Interviewer: The target is a PaaX-like C-terminal domain-containing protein from Nocardioidaceae, and the binder is an antibody Fv.

Target sequence: MTWNQTHERYRLLNEAEAELRSGVARRLPWSPAHAEAFGTPERLAQALRHRWRIRFQAQLDPTLSQEEYEATFADLLADLAPLMGRIGTHEFREELADASA

Starting design: VH: QVQLVQSGAEVKKPGASVKVSCKAFGYTFDSYTIHWVRQAPGQGLEWVGWINPLLDDTNYAQKFQGRVTMTRDTSISTAYMELSRLRSDDTAVYYCAREQEVPFLDFAMDYWGQGTMVTVSS VL: DIQMTQSPSSVSASVGDRVTIACRASQLIFSILNWYQQRPGKAPQLLIYAASKLESGVPSRFSGSGSGTDFTLTINSLQPEDFATYYCQQRDLKPTTFGGGTKLEIK

Predicted structure:
């Protein structure tokens, strides 16, 4: 994959996330450019889930107390909420429900 | 049937580089993160890093930063790990492993390659 | 980095015994604690994920438990094929780390 193709994937990924967070897009955004960059809507959804997982790991500091960890985790779940209906799998949504209980 | 098949054993001199391949079968290669984990003879498991084949992004353990490069060729469903400036303490079996794409907090390595022995000796 | 301390480092046991292996994290982790089995000369295999969930095909004599910093793997009624090295792994926090391993040997 070329440097330009990699930048295009990140650009489209950023735009899709922004649209989902704003509430403007009711469905996962999908265009000919998305098809060229990701192949299928599921691969775009997987990319968004992967990005969230990276963000999740980056926010959790090894020195956090349990209280701080729980607060950070709650903030990350709130950050995920706008995306969940579009990028979550059945298994992903079930696990998230279990974790918040 | 999910399978990861790695390249054959390598013998290298100190200061050389090695590139190990990991070819994926039985699943959509781009959809799963690939980890590299090594094991020195008689020792435990040591995480080297991961690559996301779809995004071509990587994350390396601090110990290997500057010496390891992980790449992939999606057209042949193959991941690569290249380790440079080899030392005798890089002698190990190097495994590739697929990260499970399942529940929200599950990052387990569900399928592993057979391992590639890399021996560094003068 | 989070230190994962396994104990004991080795254990000798007989077929039919119950064995418990401990894994302690240097910091609080939630549920991304995995267990792997490695038989001599073989690649590791996923045994338990999310602290307590059995991977498909894993016999019910294996169980995992724990939360926070203290986790255990229990093998009930040890079988000959269970003589292996067992590794815990945390994935909650960067970087992912493995325990030092527990070698289970036949007595």
């Amino acid at each position: 994959m070329t440097w330009n193709q990699t930048h295009e994937r990140y650009r489209l990924l950023n735009e899709a996330e922004a649209e989902l967070r704003s509430g403007v897009a009711r469905r996962l955004p999908w265009s000919p450019a998305h098809a060229e960059a990701f192949g299928t809507p599921e691969r775009l959804a997987q990319a968004l889930r992967h990005r969230w997982r990276i963000r999740f790991q980056a926010q959790l500091d090894p020195t956090l107390s349990q209280e701080e960890y729980e607060a950070t985790f709650a903030d990350l779940l709130a950050d995920l909420a706008p995306l969940m209906g579009r990028i979550g799998t059945h298994e992903f949504r079930e696990e998230l429900a279990d974790a918040s209980a | 049937q999910v399978q990861l098949v790695q390249s054959g054993a390598e013998v290298k001199k100190p200061g050389a580089s090695v590139k190990v391949s990991c070819k994926a079968f039985g699943y959509t290669f781009d959809s799963y993160t690939i980890h590299w984990v090594r094991q020195a003879p008689g020792q435990g498991l040591e995480w080297v890093g991961w690559i996301n084949p779809l995004l071509d992004d990587t994350n390396y353990a601090q110990k290997f930063q500057g010496r390891v490069t992980m790449t992939r060729d999606t057209s042949i469903s193959t991941a690569y790990m290249e380790l440079s400036r080899l030392r005798s303490d890089d002698t190990a079996v190097y495994y590739c492993a697929r990260e499970q794409e399942v529940p929200f907090l599950d990052f387990a390595m569900d399928y592993w390659g057979q391992g590639t022995m890399v021996t560094v000796s003068s | 980095d989070i230190q994962m301390t396994q104990s004991p480092s080795s254990v000798s046991a007989s077929v039919g015994d119950r064995v418990t292996i401990a894994c302690r994290a240097s910091q609080l982790i939630f549920s991304i604690l995995n267990w792997y089995q490695q038989r001599p000369g073989k690649a590791p295999q996923l045994l338990i994920y999310a602290a307590s969930k059995l991977e498909s095909g894993v016999p019910s004599r294996f169980s995992g438990s724990g939360s926070g910093t203290d986790f255990t793997l229990t093998i009930n009624s040890l079988q000959p094929e269970d003589f292996a090295t067992y590794y815990c792994q945390q994935r909650d926090l960067k970087p992912t780390t493995f325990g030092g391993g527990t070698k289970l040997e036949i007595k």

How does this design sit on the target?

Designer: It has no reliably predicted position. All structures and outcomes here are computed, with no lab measurement behind them. Binder residues are labelled heavy or light, and numbering runs sequentially along each chain instead of following an antibody scheme.

Interviewer: What does heavy Asp57Ile, in CDR-H2, do?

Designer: It is predicted to weaken binding relative to the start. A small acid becomes a branched hydrophobic residue, but neither design has a dependable pose, so contacts cannot explain the result.

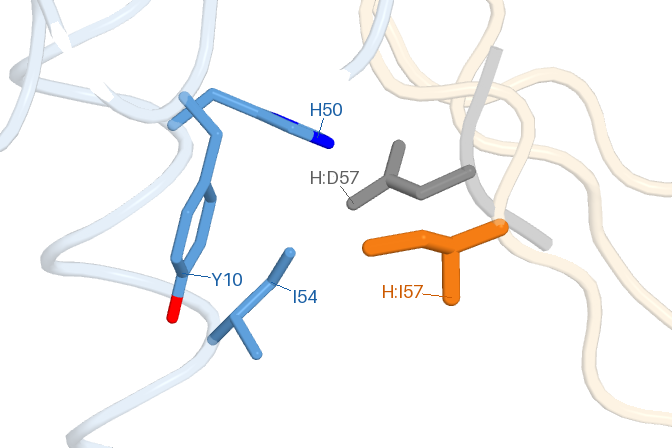
Heavy Asp57Ile, with the old side chain in gray, the new one in orange, and target Tyr10, His50 and Ile54 in blue. The close-ups each come from a single predicted structure, whose polar contacts are dashed; the text counts only contacts that most of the models share.

Interviewer: And heavy Pro103Val, in CDR-H3?

Designer: That variant scores below the start. Valine removes proline's ring constraint while keeping similar bulk near the backbone. The binder's placement remains uncertain.

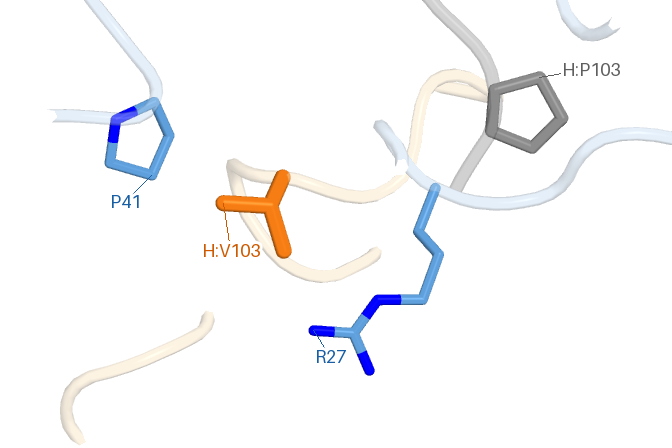
Heavy Pro103Val near target Arg27 and Pro41, with the old binder laid onto the new pose.

Interviewer: How does heavy Asp57Thr fare?

Designer: It is predicted to bind worse than the start. Both threonine and isoleucine remove the negative charge, so the acid may be useful here, though there is no trustworthy pose to check that against.

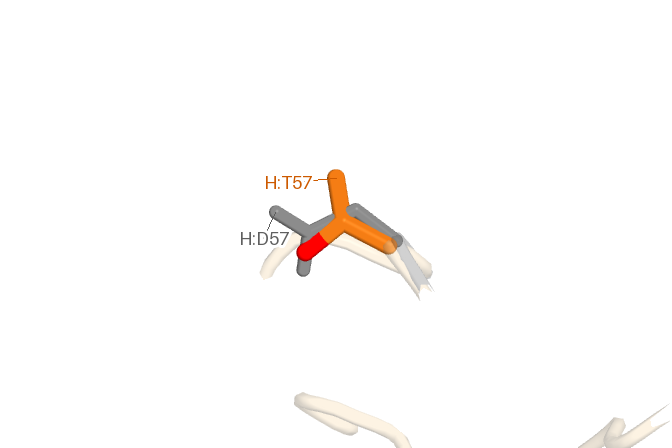
Heavy Asp57Thr, with the old binder laid onto the new pose and no target residue close enough to draw.

Interviewer: What about heavy Leu54Val, in CDR-H2?

Designer: It is predicted to be harmful, so the start remains the best design so far. Valine is hydrophobic like leucine but shorter. With the placement unresolved, I cannot say whether reach is the cause.

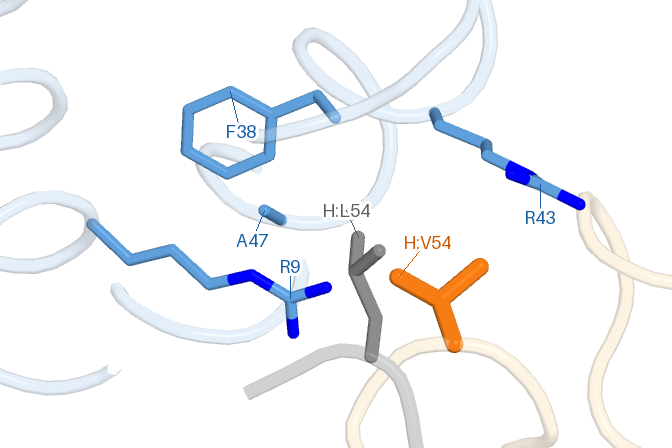
Heavy Leu54Val with target Arg9, Phe38, Arg43 and Ala47.

Interviewer: What happens with light Arg91Thr, in CDR-L3?

Designer: It is predicted to strengthen binding and is carried forward. The binder now takes a definite pose, in which the threonine just grazes target Gln57. So faint a contact suggests that the benefit comes from removing arginine, whose length or positive charge may be hard to accommodate here.

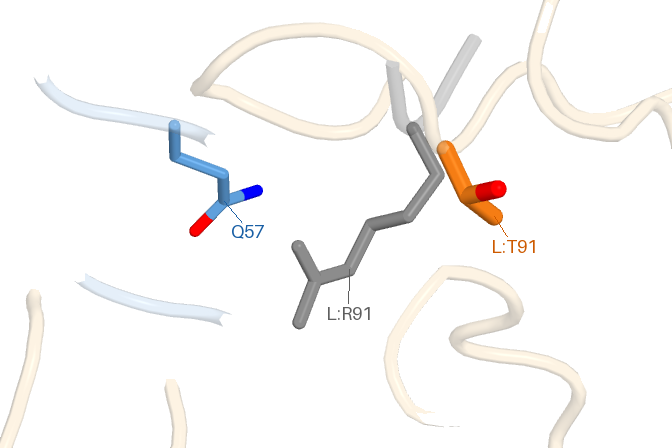
Light Arg91Thr beside target Gln57.

Interviewer: On that background, what does heavy Glu99Ala do in CDR-H3?

Designer: It scores far below the best design so far. The glutamate forms a salt bridge with target Arg53. Alanine has neither the charge nor the reach for that, and the pose becomes uncertain again, which suggests that this pairing helps anchor the binder.

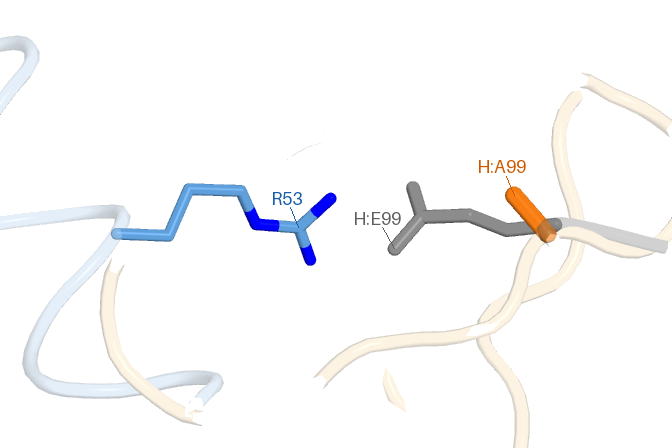
Heavy Glu99Ala beside target Arg53, with the variant laid onto the earlier design's pose.

Interviewer: And heavy Pro103Gly?

Designer: It is predicted to bind far better, and it joins light Arg91Thr in the best design so far. Proline rests against target Glu95, whereas glycine only brushes target Phe92. Elsewhere, heavy Glu101 gains packing against target Arg49, heavy Leu105 against target Arg53, and light Leu28 against target Glu70. In exchange, heavy Leu55 leaves target Ala47, heavy Phe104 leaves target Trp52, and heavy Leu105 leaves target Phe73.

Since valine scores below proline, removing the ring seems insufficient. Glycine's tiny size and backbone freedom may let the neighbouring residues settle more favorably.

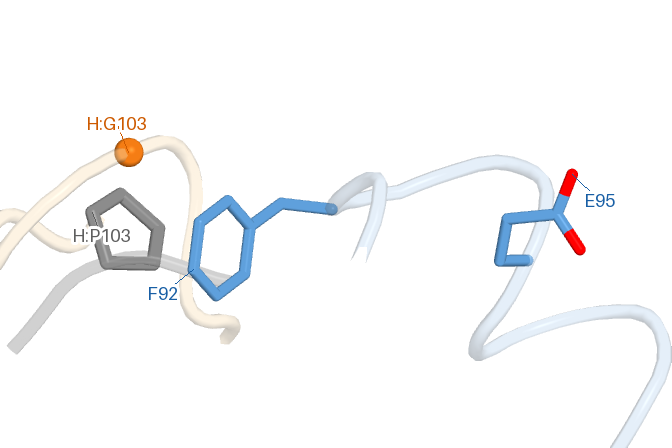
Heavy Pro103Gly with target Phe92 and Glu95.

Interviewer: What does heavy Gly103Asp do from there?

Designer: It is predicted to weaken binding, so glycine stays. Aspartate loses the faint touch on target Phe92 and finds no lasting partner. Heavy Phe104 trades target Leu77 for Trp52, and light Tyr49 loses target Arg93, although heavy Ser31 gains packing against target Arg43. This fits the idea that the position matters mainly through the shape of the loop.

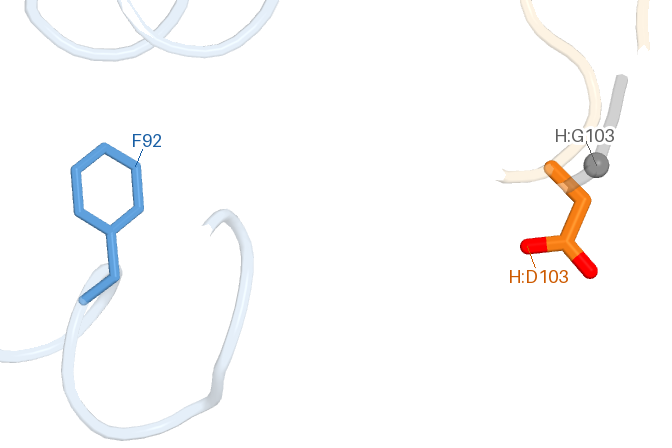
Heavy Gly103Asp near target Phe92.

Interviewer: How about light Asp92Leu, in CDR-L3?

Designer: It scores far above the best design so far and is carried forward. Aspartate only skims target Gln57, Leu60 and Tyr69. Leucine nestles against target Phe56 and Leu60, and its backbone hydrogen-bonds to target Gln57. This largely hydrophobic patch probably suits leucine because burying a charged group means stripping away its water.

CDR-L1 gains contacts too. Light Gln27 hydrogen-bonds to the backbone of target Pro62 and lies against target Tyr69, while the backbone of light Leu28 hydrogen-bonds to that tyrosine. Packing is lost between light Tyr49 and target Arg93, and between light Leu93 and target Tyr69.

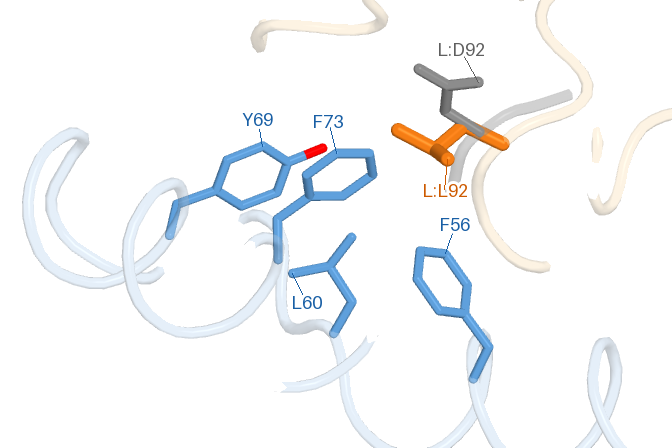
Light Asp92Leu with target Phe56, Leu60, Tyr69 and Phe73.

Interviewer: What comes of heavy Phe107Tyr, in CDR-H3?

Designer: It is predicted to be harmless but brings no gain, so phenylalanine stays. Either ring lies against target Arg53, and the added hydroxyl finds no evident partner. Heavy Leu55 gains packing against target Tyr10, while heavy Leu105 loses target Trp52.

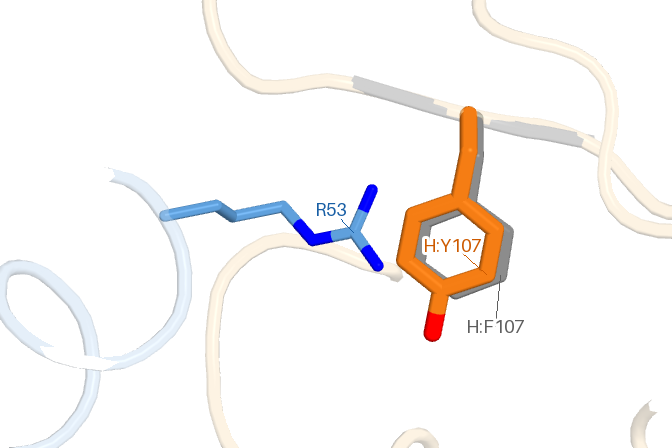
Heavy Phe107Tyr beside target Arg53.

Interviewer: And heavy Phe104Ile, in the same loop?

Designer: It scores about level with the best design so far and is not kept. Phenylalanine sits against target Leu77 and Met84, while the smaller isoleucine only grazes target Leu77 and Phe92. Heavy Leu105 exchanges target Trp52 for Leu80, so the neighbouring hydrophobic packing may adjust enough to compensate.

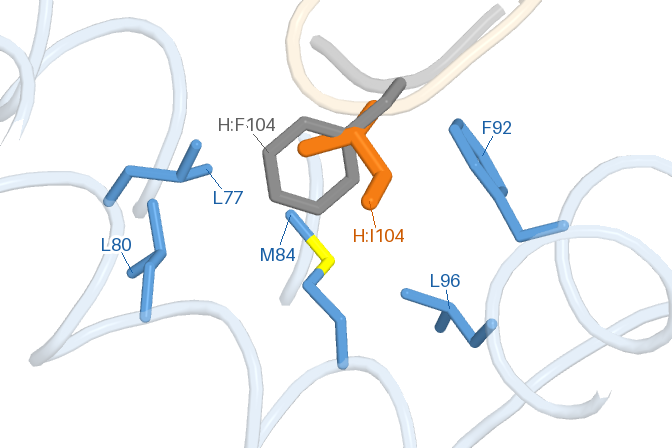
Heavy Phe104Ile with target Leu77, Leu80, Met84, Phe92 and Leu96.

Interviewer: What does heavy Glu99Asn do?

Designer: It is predicted to bind worse, and glutamate stays. Asparagine is polar but shorter and uncharged, and the salt bridge to target Arg53 gives way to no stable contact. Heavy Glu101 also loses its salt bridge to target Arg49, and heavy Leu105 comes off target Arg53. New packing of heavy Phe104 against target Leu80 and light Gln27 against target Pro62 apparently cannot make up for this. Together with the alanine result, it points to a need for glutamate's charge, its reach, or both.

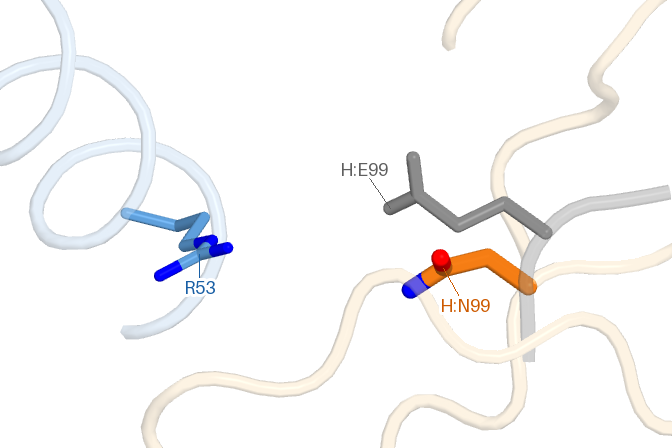
Heavy Glu99Asn beside target Arg53.

Interviewer: How does light Leu93Phe, in CDR-L3, compare?

Designer: Predicted binding is about the same, so leucine stays. Both side chains lie against target Leu60 and Pro62, and the ring also reaches target Tyr69. The backbone of light Thr91 gains a hydrogen bond to target Gln57, light Leu92 meets target Phe73, and heavy Phe104 meets target Leu80. The contacts do not explain why these additions bring no benefit.

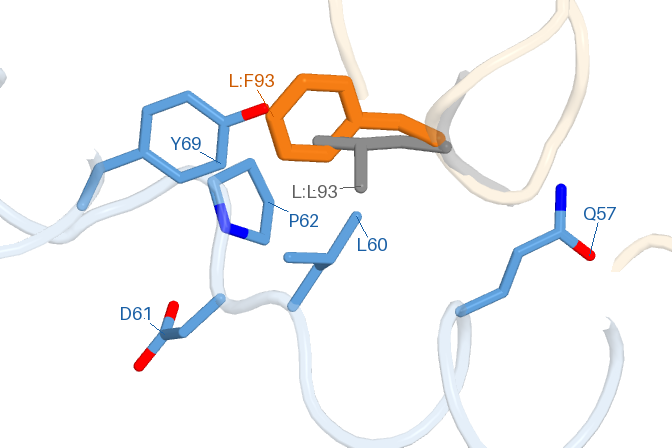
Light Leu93Phe with target Gln57, Leu60, Asp61, Pro62 and Tyr69.

Interviewer: What about light Gln27Phe, in CDR-L1?

Designer: It is predicted to be neutral and is not carried forward. Phenylalanine keeps the packing against target Tyr69, but replaces the hydrogen bond to the backbone of target Pro62 with packing against that residue. Light Leu92 trades target Phe56 for Phe73, and the backbone of light Thr91 gains a hydrogen bond to target Gln57. These exchanges may roughly cancel.

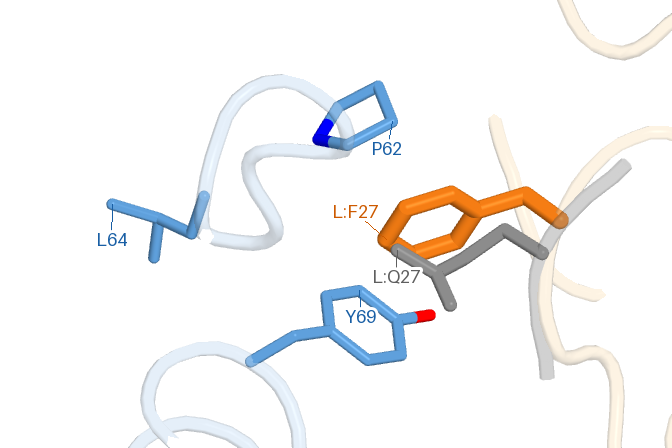
Light Gln27Phe with target Pro62, Leu64 and Tyr69.

Interviewer: And heavy Val102Tyr, in CDR-H3?

Designer: It scores about even with the best design so far, so valine stays. Valine brushes target Phe92, and tyrosine touches target His90 just as lightly. The pose shifts, however. Heavy Phe104 gains target Arg53, Phe56 and Leu80, while heavy Leu105 loses target Trp52 and Arg53, and light Leu92 loses target Phe56. One hydrophobic side chain seems to cover surface that the others give up.

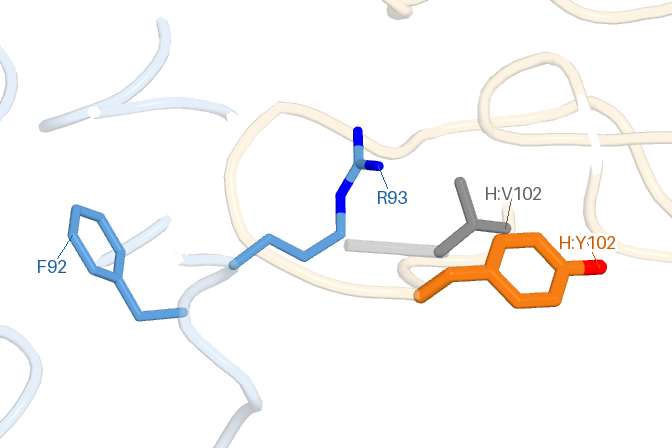
Heavy Val102Tyr near target Phe92 and Arg93.

Interviewer: What is the effect of light Glu55Trp, in CDR-L2?

Designer: Predicted binding is essentially unchanged, and the replacement is not kept. Neither residue holds a consistent contact with the target, which probably explains why so large a change in chemistry matters so little.

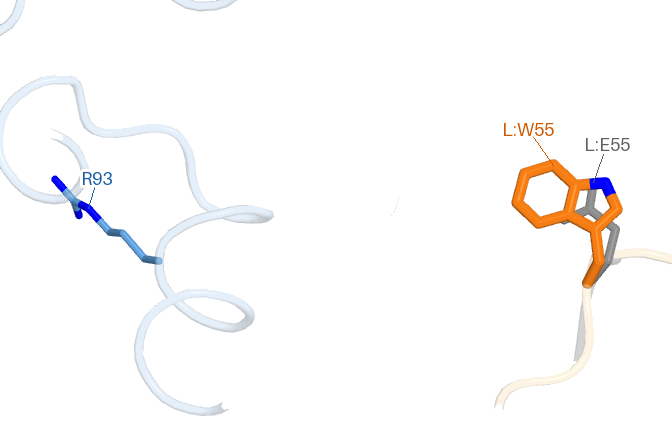
Light Glu55Trp with target Arg93.

Interviewer: How does light Leu93Ile fare?

Designer: It is predicted to bind about equally well, so leucine stays. Isoleucine keeps target Leu60 and Pro62 and adds Tyr69. Light Gln27 gains packing against target Pro62, and the backbone of light Thr91 hydrogen-bonds to target Gln57, while heavy Leu105 loses target Trp52 and light Leu92 loses target Phe56. The position appears to accept several hydrophobic shapes.

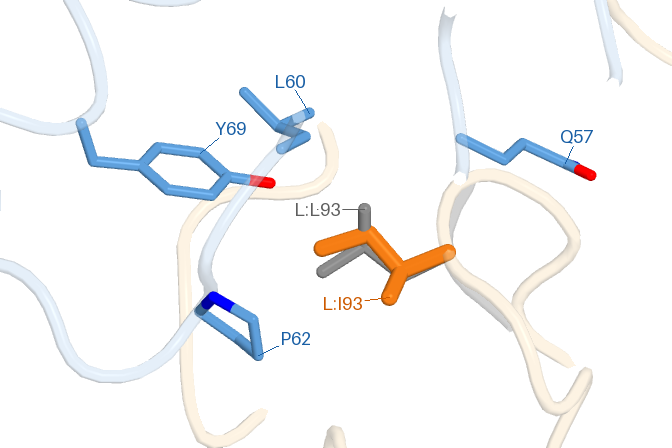
Light Leu93Ile with target Gln57, Leu60, Pro62 and Tyr69.

Interviewer: Which design ranks highest overall?

Designer: The one combining light Arg91Thr, heavy Pro103Gly and light Asp92Leu. It is predicted to bind far better than the start, and its interface is modelled with confidence.

Final design: VH: QVQLVQSGAEVKKPGASVKVSCKAFGYTFDSYTIHWVRQAPGQGLEWVGWINPLLDDTNYAQKFQGRVTMTRDTSISTAYMELSRLRSDDTAVYYCAREQEVGFLDFAMDYWGQGTMVTVSS VL: DIQMTQSPSSVSASVGDRVTIACRASQLIFSILNWYQQRPGKAPQLLIYAASKLESGVPSRFSGSGSGTDFTLTINSLQPEDFATYYCQQTLLKPTTFGGGTKLEIK

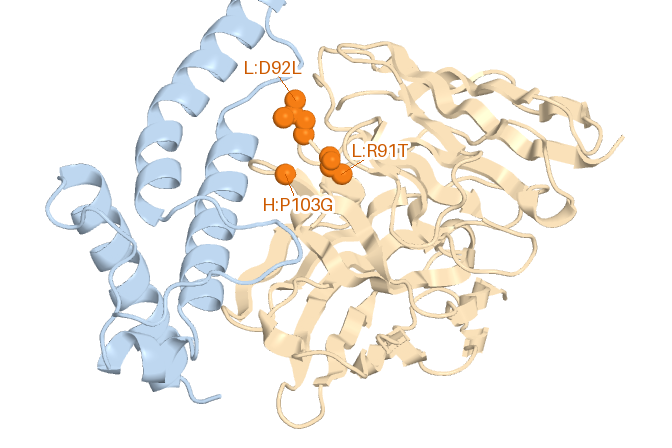
The whole final complex, with the target in pale blue, the binder in pale orange, and side chains that differ from the start as orange spheres.

Interviewer: So what does this target want from a binder?

Designer: The predictions favor acids facing the arginines on its helices. Heavy Glu99 pairing with target Arg53 has the best support. Heavy Glu101 pairs with target Arg49, despite the like charge of target Glu42 nearby, and heavy Asp30 pairs with target Arg43, though no variant tests either directly.

They also favor hydrophobic side chains on the nonpolar surface, most clearly light Leu92 against target Phe56 and Leu60. Heavy Leu105 covers target Trp52, Arg53 and Phe56, and light Phe30 meets target Phe73. Heavy Phe104, heavy Phe107 and light Leu93 add packing and tolerate the related side chains tried. In CDR-H2, heavy Asp57 hydrogen-bonds to target His50, and heavy Leu54 lies against target Arg9 and Phe38. Both look worth keeping, although their replacements are judged only without a reliable pose.

Small residues are favored where the loops seem to need room or freedom, with glycine at heavy 103 and threonine at light 91. The predictions argue against arginine at light 91, aspartate at light 92, proline, valine or aspartate at heavy 103, and losing the glutamate at heavy 99. They show no reward for extra aromatic bulk at light 27, light 55, light 93 or heavy 102.